The target is a DUF5615 family PIN-like protein from Ignavibacteriota.

Target sequence: MKLLLDENISYRIVKLLSEYFEEVIHINKLTNERLTDKEIWNEAKAKGYSILTYDADFSDLATYLGHPPKIIWLRFGNQKIEFLASRIIRNINKVKEFEKNPDLAVLEIY

Starting minibinder: MRRRARNLRFVDRLRDEDGRAFRLYAAMEGRKVYYGIIPAELPLNLELIEEISSEEARELLYRYGRRIILRV

All structures and binding outcomes here were predicted by computer, and none were measured.

The first candidate made two swaps in the binder, R9Q and L61N, and predicted affinity fell. On the first strand, glutamine rested against the target's Y64 much as arginine had. In the binder's helix, L61 had only grazed target T63, and asparagine made no lasting contact. These small differences did not explain the drop, and the starting sequence remained the best design so far.

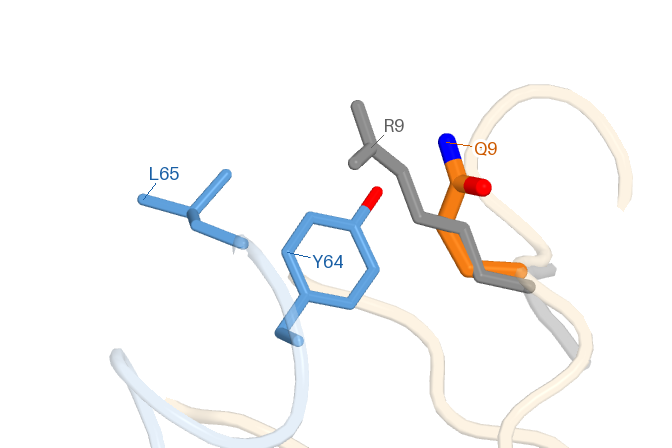
R9Q beside target Y64 and L65, with the old side chain in gray, the new one in orange and target residues in blue. In every panel, a dashed line is a polar contact in that particular model; only those that persist from model to model count as bonds in the text.

A27Y, Y35N and R58I together ranked far lower. R58, in the binder's helix, had formed a salt bridge with target D60 and leaned against target W73. Isoleucine kept only the W73 contact. On the third strand, N35 preserved the tyrosine's hydrogen bond to D60 but lost its packing against D60 and target T63, while Y27 stayed at the margin of the interface. The binder's E55 also lost its salt bridge to target R75. New contacts from binder A26 and S54 apparently could not make up for the missing charge pairs and ring.

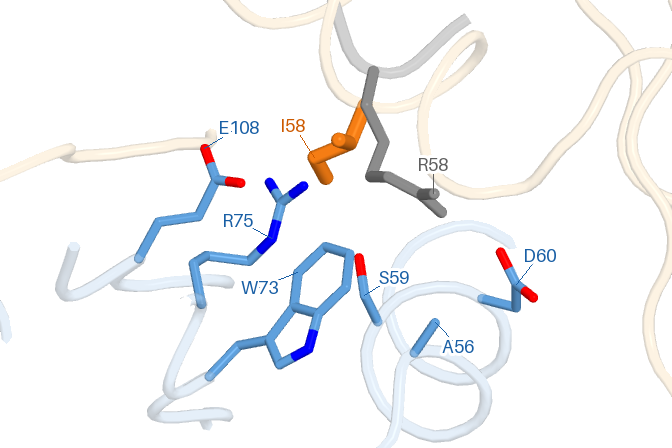
R58I with target D60, W73 and R75 nearby.

Pairing R58I with R71K also sent predicted affinity sharply down. This time isoleucine hardly reached the target. R71, on the binder's fourth strand, had lain against target E108 and Y110 and made a salt bridge with E108. Lysine kept the packing but not the bridge, despite having the same charge. Arginine's longer reach and broad, hydrogen-bonding tip may suit these acidic partners, though the two swaps could not be judged separately.

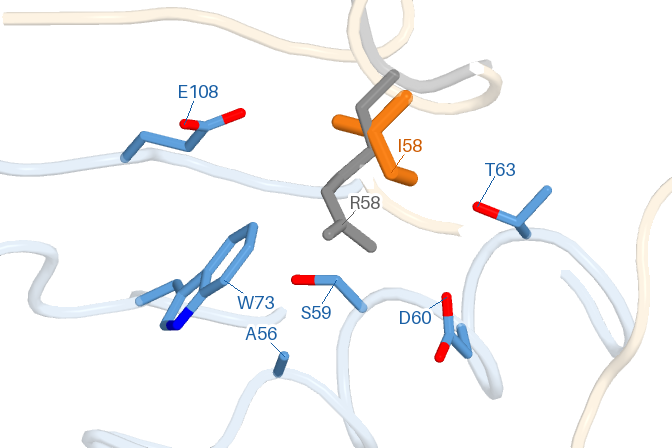
R58I near target D60, W73 and E108.

With R9M, V11T and I68A, the design ranked much lower, and the model could not place it reliably on the target. Originally, binder R9 and V11 had touched target Y64 and T63, and the backbone of I68, in the loop before the fourth strand, had hydrogen-bonded to target A105 and V106. Without a trustworthy structure, there was no telling which change mattered.

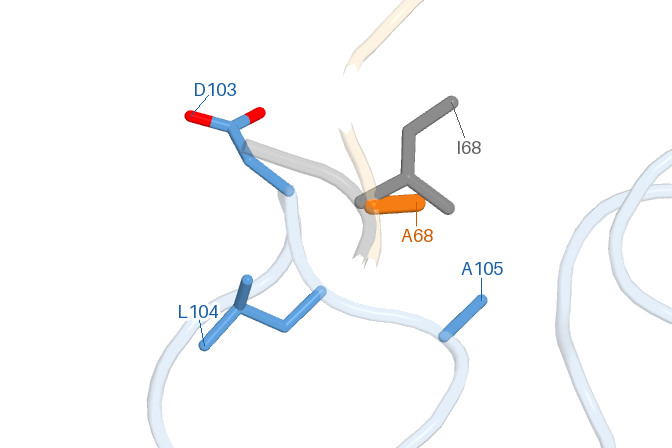
I68A alongside target D103, L104 and A105.

Predicted affinity fell with R67Q, I69Y and L70I. The binder's fourth strand paired with the target strand running through V106 and E108, and I70 preserved both those backbone hydrogen bonds and leucine's contacts with target F98, L104 and L107. Y69 kept the contact with E108, reached V106 and added a hydrogen bond to target T63. Loop position 67 remained peripheral. Nothing here accounted for the decline, a reminder that extra contacts need not improve a prediction.

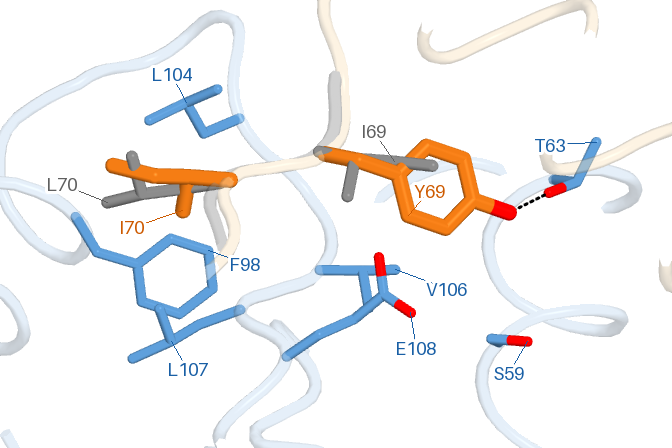
L70I and I69Y among target T63, F98, L104, V106, L107 and E108.

The candidate carrying I69L and R71Q ranked lower. Leucine settled against target V106 rather than E108. Glutamine still lay along target E108 and Y110, but offered E108 a neutral hydrogen bond in place of a salt bridge, plausibly a poorer match for a carboxylate. Elsewhere, binder E55 parted from target R75, and binder L70 from target F98.

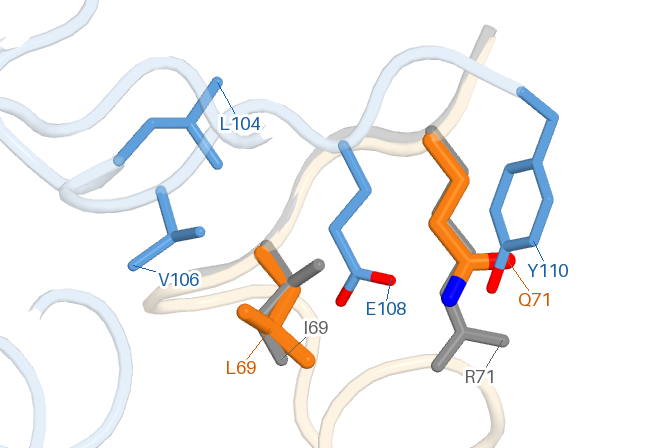
R71Q and I69L facing target V106, E108 and Y110.

S54L, L70Q and R71V produced a steep fall in predicted affinity. L54, in the helix, came to rest on target D60. Q70 kept the strand pairing but no longer touched target F98, and V71 retained packing without a charge to offer target E108. Binder R58 switched its salt bridge from D60 to E108, so the acid that R71 had served gained a partner at the other's expense. That trade may have contributed to the loss.

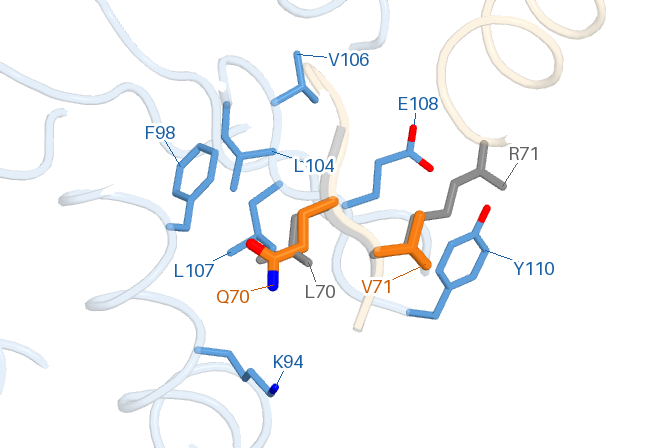
L70Q and R71V near target F98, L104, L107, E108 and Y110.

Next came I69L with R71Y, which ranked far lower. Leucine again shifted to target V106, and binder E55 again lost target R75. Tyrosine lay against target E108 and Y110 with neither a salt bridge nor a hydrogen bond. Since the milder I69L and R71Q candidate differed only at position 71, the comparison suggested that a polar partner for E108 was worth more than aromatic bulk.

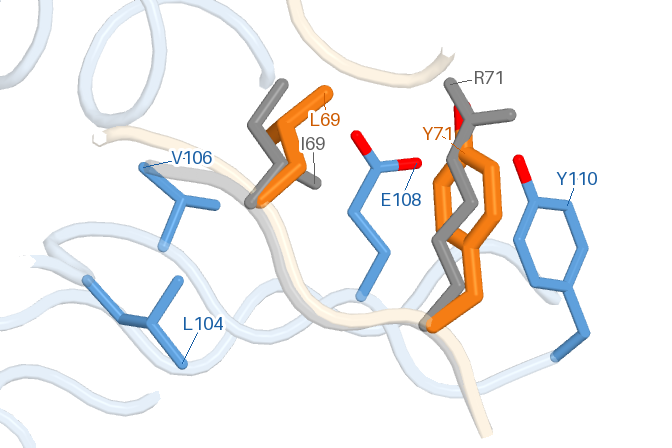
R71Y and I69L next to target V106, E108 and Y110.

Predicted affinity dropped heavily with Y35K and R58N, and no dependable binding arrangement emerged. Both original side chains had engaged target D60, the tyrosine through packing and a hydrogen bond and the arginine through a salt bridge. Supplying a positive charge at position 35 apparently could not compensate for removing them.

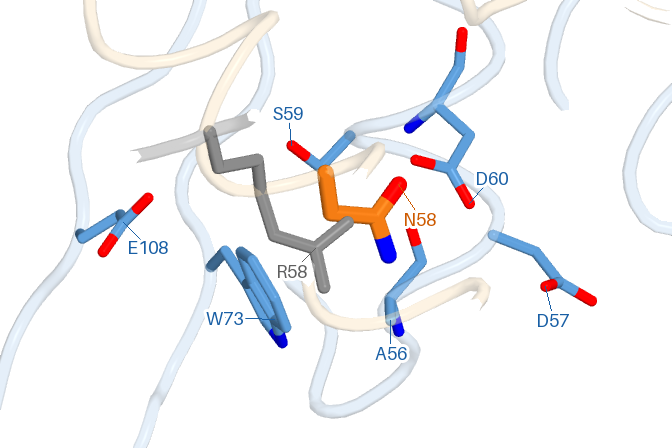
R58N overlaid on the earlier design's pose, near target D60, W73 and E108.

R31E, I37L and L70E left the ranking about level, and were not kept. In the loop between the binder's second and third strands, R31 had only brushed target T36. Glutamate hydrogen-bonded to T36 and to the backbone of target D37 and K38, although this brought it near D37's like charge. Position 37 of the binder stayed out of contact. E70 lost target F98 but held the strand pairing and the contacts with target L104 and L107. Either a gain offset a loss, or none of the swaps mattered much.

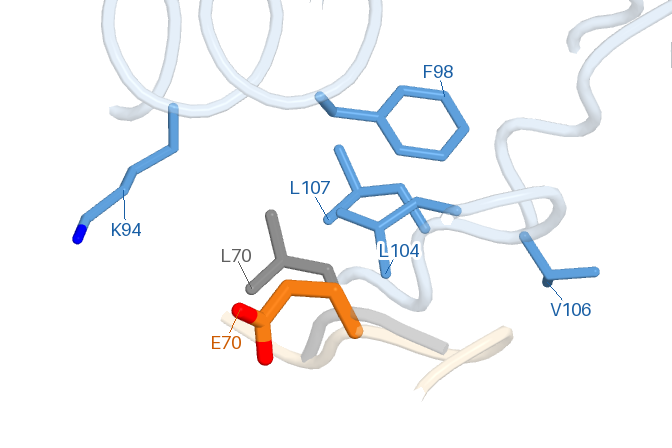
L70E near target K94, F98, L104 and L107.

A27L, R31K and R71Q lowered predicted affinity. L27 only skimmed target Y64, as alanine had, and K31 found no steady partner. Q71 once more reduced the salt bridge with target E108 to a hydrogen bond, and the binder's contacts with target R75 and F98 disappeared. A second decline with this glutamine, now without I69L, strengthened the case for arginine.

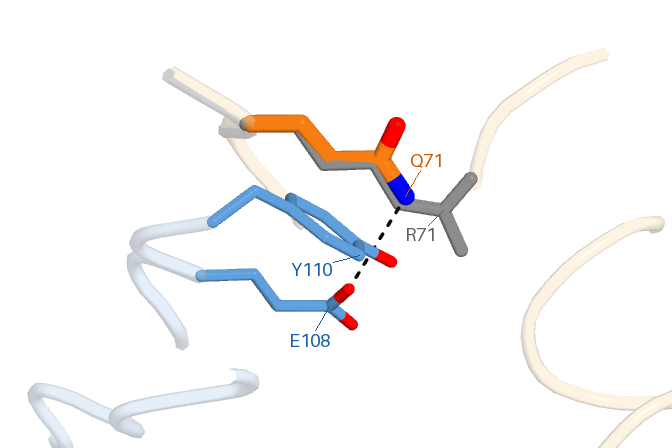
R71Q against target E108 and Y110.

The combination of R9F, M28G and Y35M ranked far lower and yielded no convincing pose. Binder R9 and M28 had both rested on target Y64, with Y35 covering target D60 and T63. All three sat on the sheet facing that target helix. Glycine removed a side chain altogether and tends to destabilize strands, so the binder's fold may have suffered along with its interface.

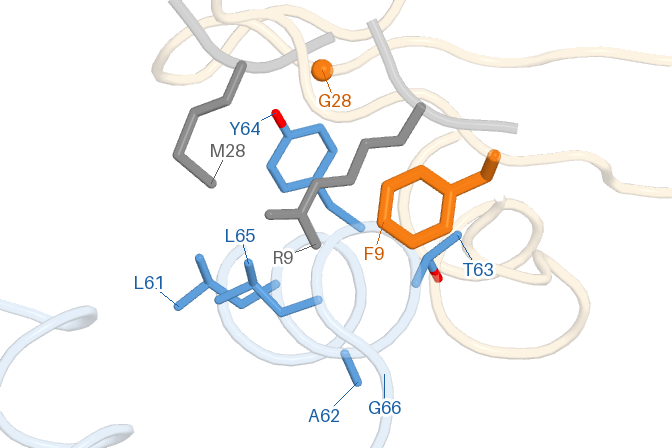
R9F and M28G superimposed on the earlier design's pose, around target L61, T63, Y64 and L65.

Predicted affinity declined with N7S, V11T and A26L. S7 kept its loop's backbone hydrogen bond to target Y64, and the larger L26 reached both T63 and Y64 from the second strand. However, T11 lost valine's contact with T63, binder Y35 also came away from T63, and binder E55 lost target R75. The leucine may have displaced existing packing, or the more polar threonine may have fitted less well.

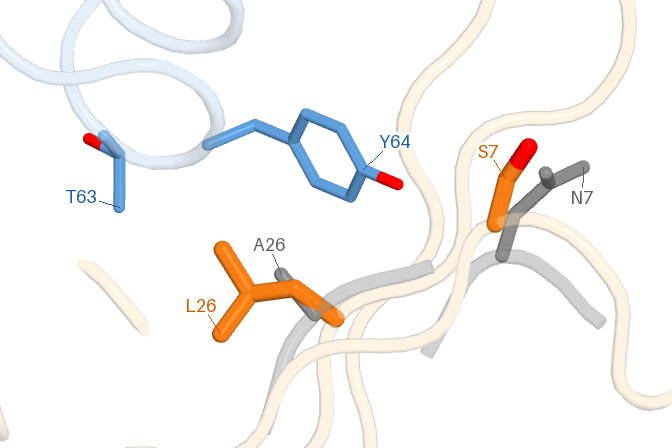
A26L and N7S beside target T63 and Y64.

With M28L, R31E and E56R, predicted affinity rose. L28, on the second strand, held on to target Y64 and also touched target K38. E31 nestled against target T36 and K38 and hydrogen-bonded to the K38 backbone, despite the nearby negative charge of target D37. Exposed backbone NH groups near the start of a helix often welcome a carboxylate, which may explain the fit. R56, in the binder's helix, made no steady contact, and binder L70 lost target F98. No single swap could be credited, especially as R31E had already appeared in a neutral candidate. All three were carried forward into the new best design so far.

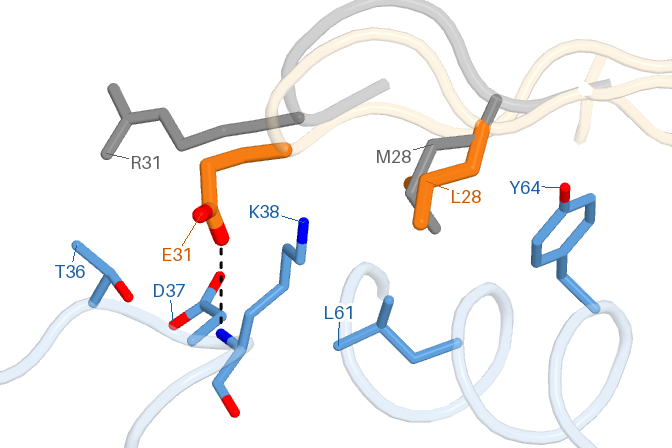
R31E and M28L with target T36, D37, K38 and Y64.

On that background, S54I, R58M and I68V ranked much lower. V68 preserved the backbone hydrogen bonds to target A105 and V106. M58 touched target S59 but gave up both W73 and the salt bridge to D60, while I54 placed a hydrocarbon side chain against D60. Surrounding that aspartate with greasy groups while removing its counter-charge was a likely cause.

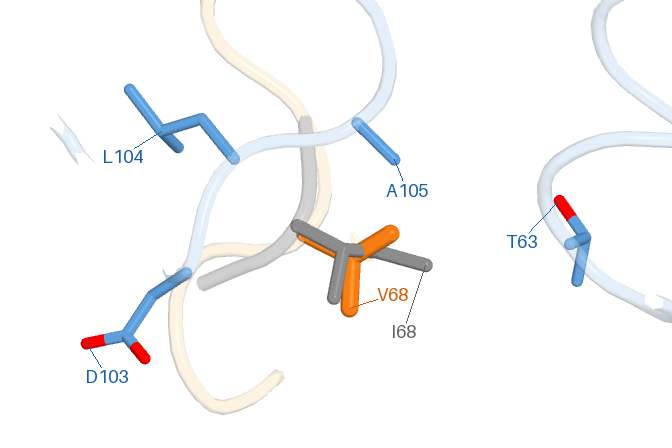
I68V near target T63, L104 and A105.

Predicted affinity was essentially unchanged by I68R and L70K. R68 kept the backbone hydrogen bond to target A105 but lost the one to V106. K70 maintained the strand pairing, lay against target L104 and L107, and gained a salt bridge with target E97. Since glutamate had also been tolerated here in another combination, position 70 seemed to depend more on its backbone and the stem of its side chain than on charge. Neither swap was retained.

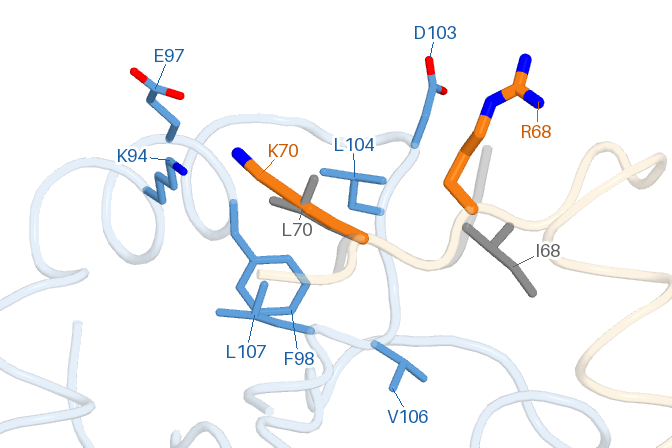
L70K and I68R among target E97, L104, V106 and L107.

Y35L, R67Q and R71L brought a large drop in predicted affinity, leaving the binder's placement uncertain. R67 had been marginal, but the two leucines replaced the ring over target D60 and T63 and the charge paired with target E108. The result matched earlier losses at those positions without separating their effects.

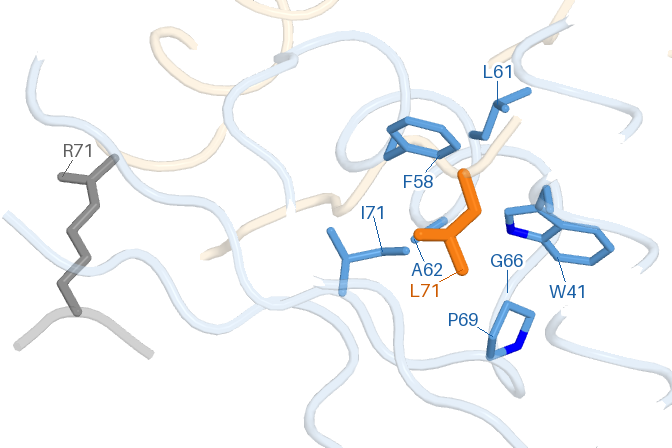
R71L laid onto the earlier design's pose, with target W41, F58, L61 and P69 among the residues drawn.

The candidate with F22R and Y35F ranked higher. Position 22, on the second strand, had no steady target contact before or after. F35 kept the ring against target D60 and T63 but lacked the hydroxyl that had bonded to D60, and binder S54 now supplied a hydrogen bond to that residue. Every candidate with a nonaromatic residue at 35 had fared much worse, so the ring appeared to matter more than the hydroxyl. An indirect contribution from F22R remained possible, and both swaps joined the best design so far.

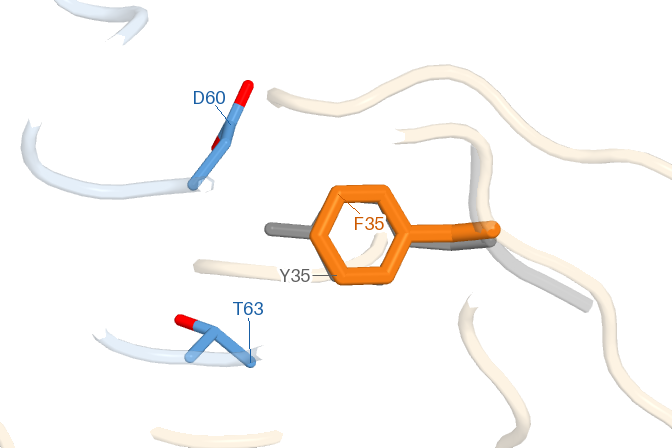
Y35F against target D60 and T63.

E31M, K32R and R58H made predicted affinity fall. M31 touched target D37 and K38 but lost glutamate's hydrogen bonds to T36 and the neighboring target backbone. Binder G30 lost its backbone bond to K38 as well. R32 made no steady contact where lysine had grazed target D57. H58 kept target W73, added S59 and hydrogen-bonded to D60, but without a salt bridge. Weaker polar pairing at both sites probably contributed, and the swaps were dropped.

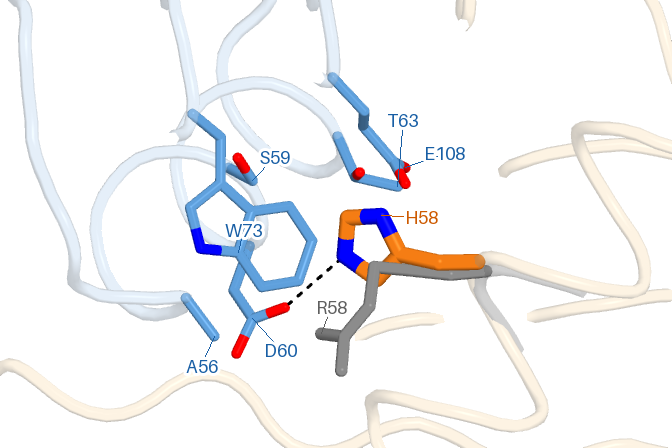
R58H near target S59, D60 and W73.

The best design overall carried F22R, M28L, R31E, Y35F and E56R. It ranked far above the start, with a confidently predicted interface.

Final sequence: MRRRARNLRFVDRLRDEDGRARRLYAALEGEKVYFGIIPAELPLNLELIEEISSERARELLYRYGRRIILRV

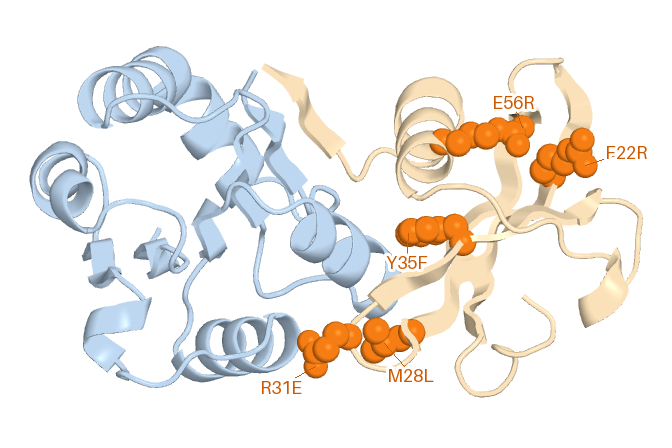
The final complex, with the target in pale blue, the binder in pale orange and side chains that differ from the start as orange spheres.

For this target, the predictions favored a binder that paired its backbone at positions 68, 70 and 72 with target A105 through Y110, while laying its sheet against the helix bearing target D60, T63 and Y64. They favored arginine at binder 58 for D60 and at binder 71 for E108. Every candidate replacing either ranked lower, although always alongside other swaps. Position 35 suited an aromatic ring, with a small polar serine at 54 able to hydrogen-bond to D60.

Around target T63 and Y64, the best design used nonpolar V11, L28 and V33 together with R9. Its E31 met the target's T36 to K38 segment, and its V72, never varied, sat against target L107 and I109. Position 70 tolerated either charge as long as strand pairing and packing survived. The changes to avoid, according to these predictions, were removing the ring at 35, crowding D60 with aliphatic side chains in place of polar partners, and trading either arginine's salt bridge for packing or a neutral hydrogen bond.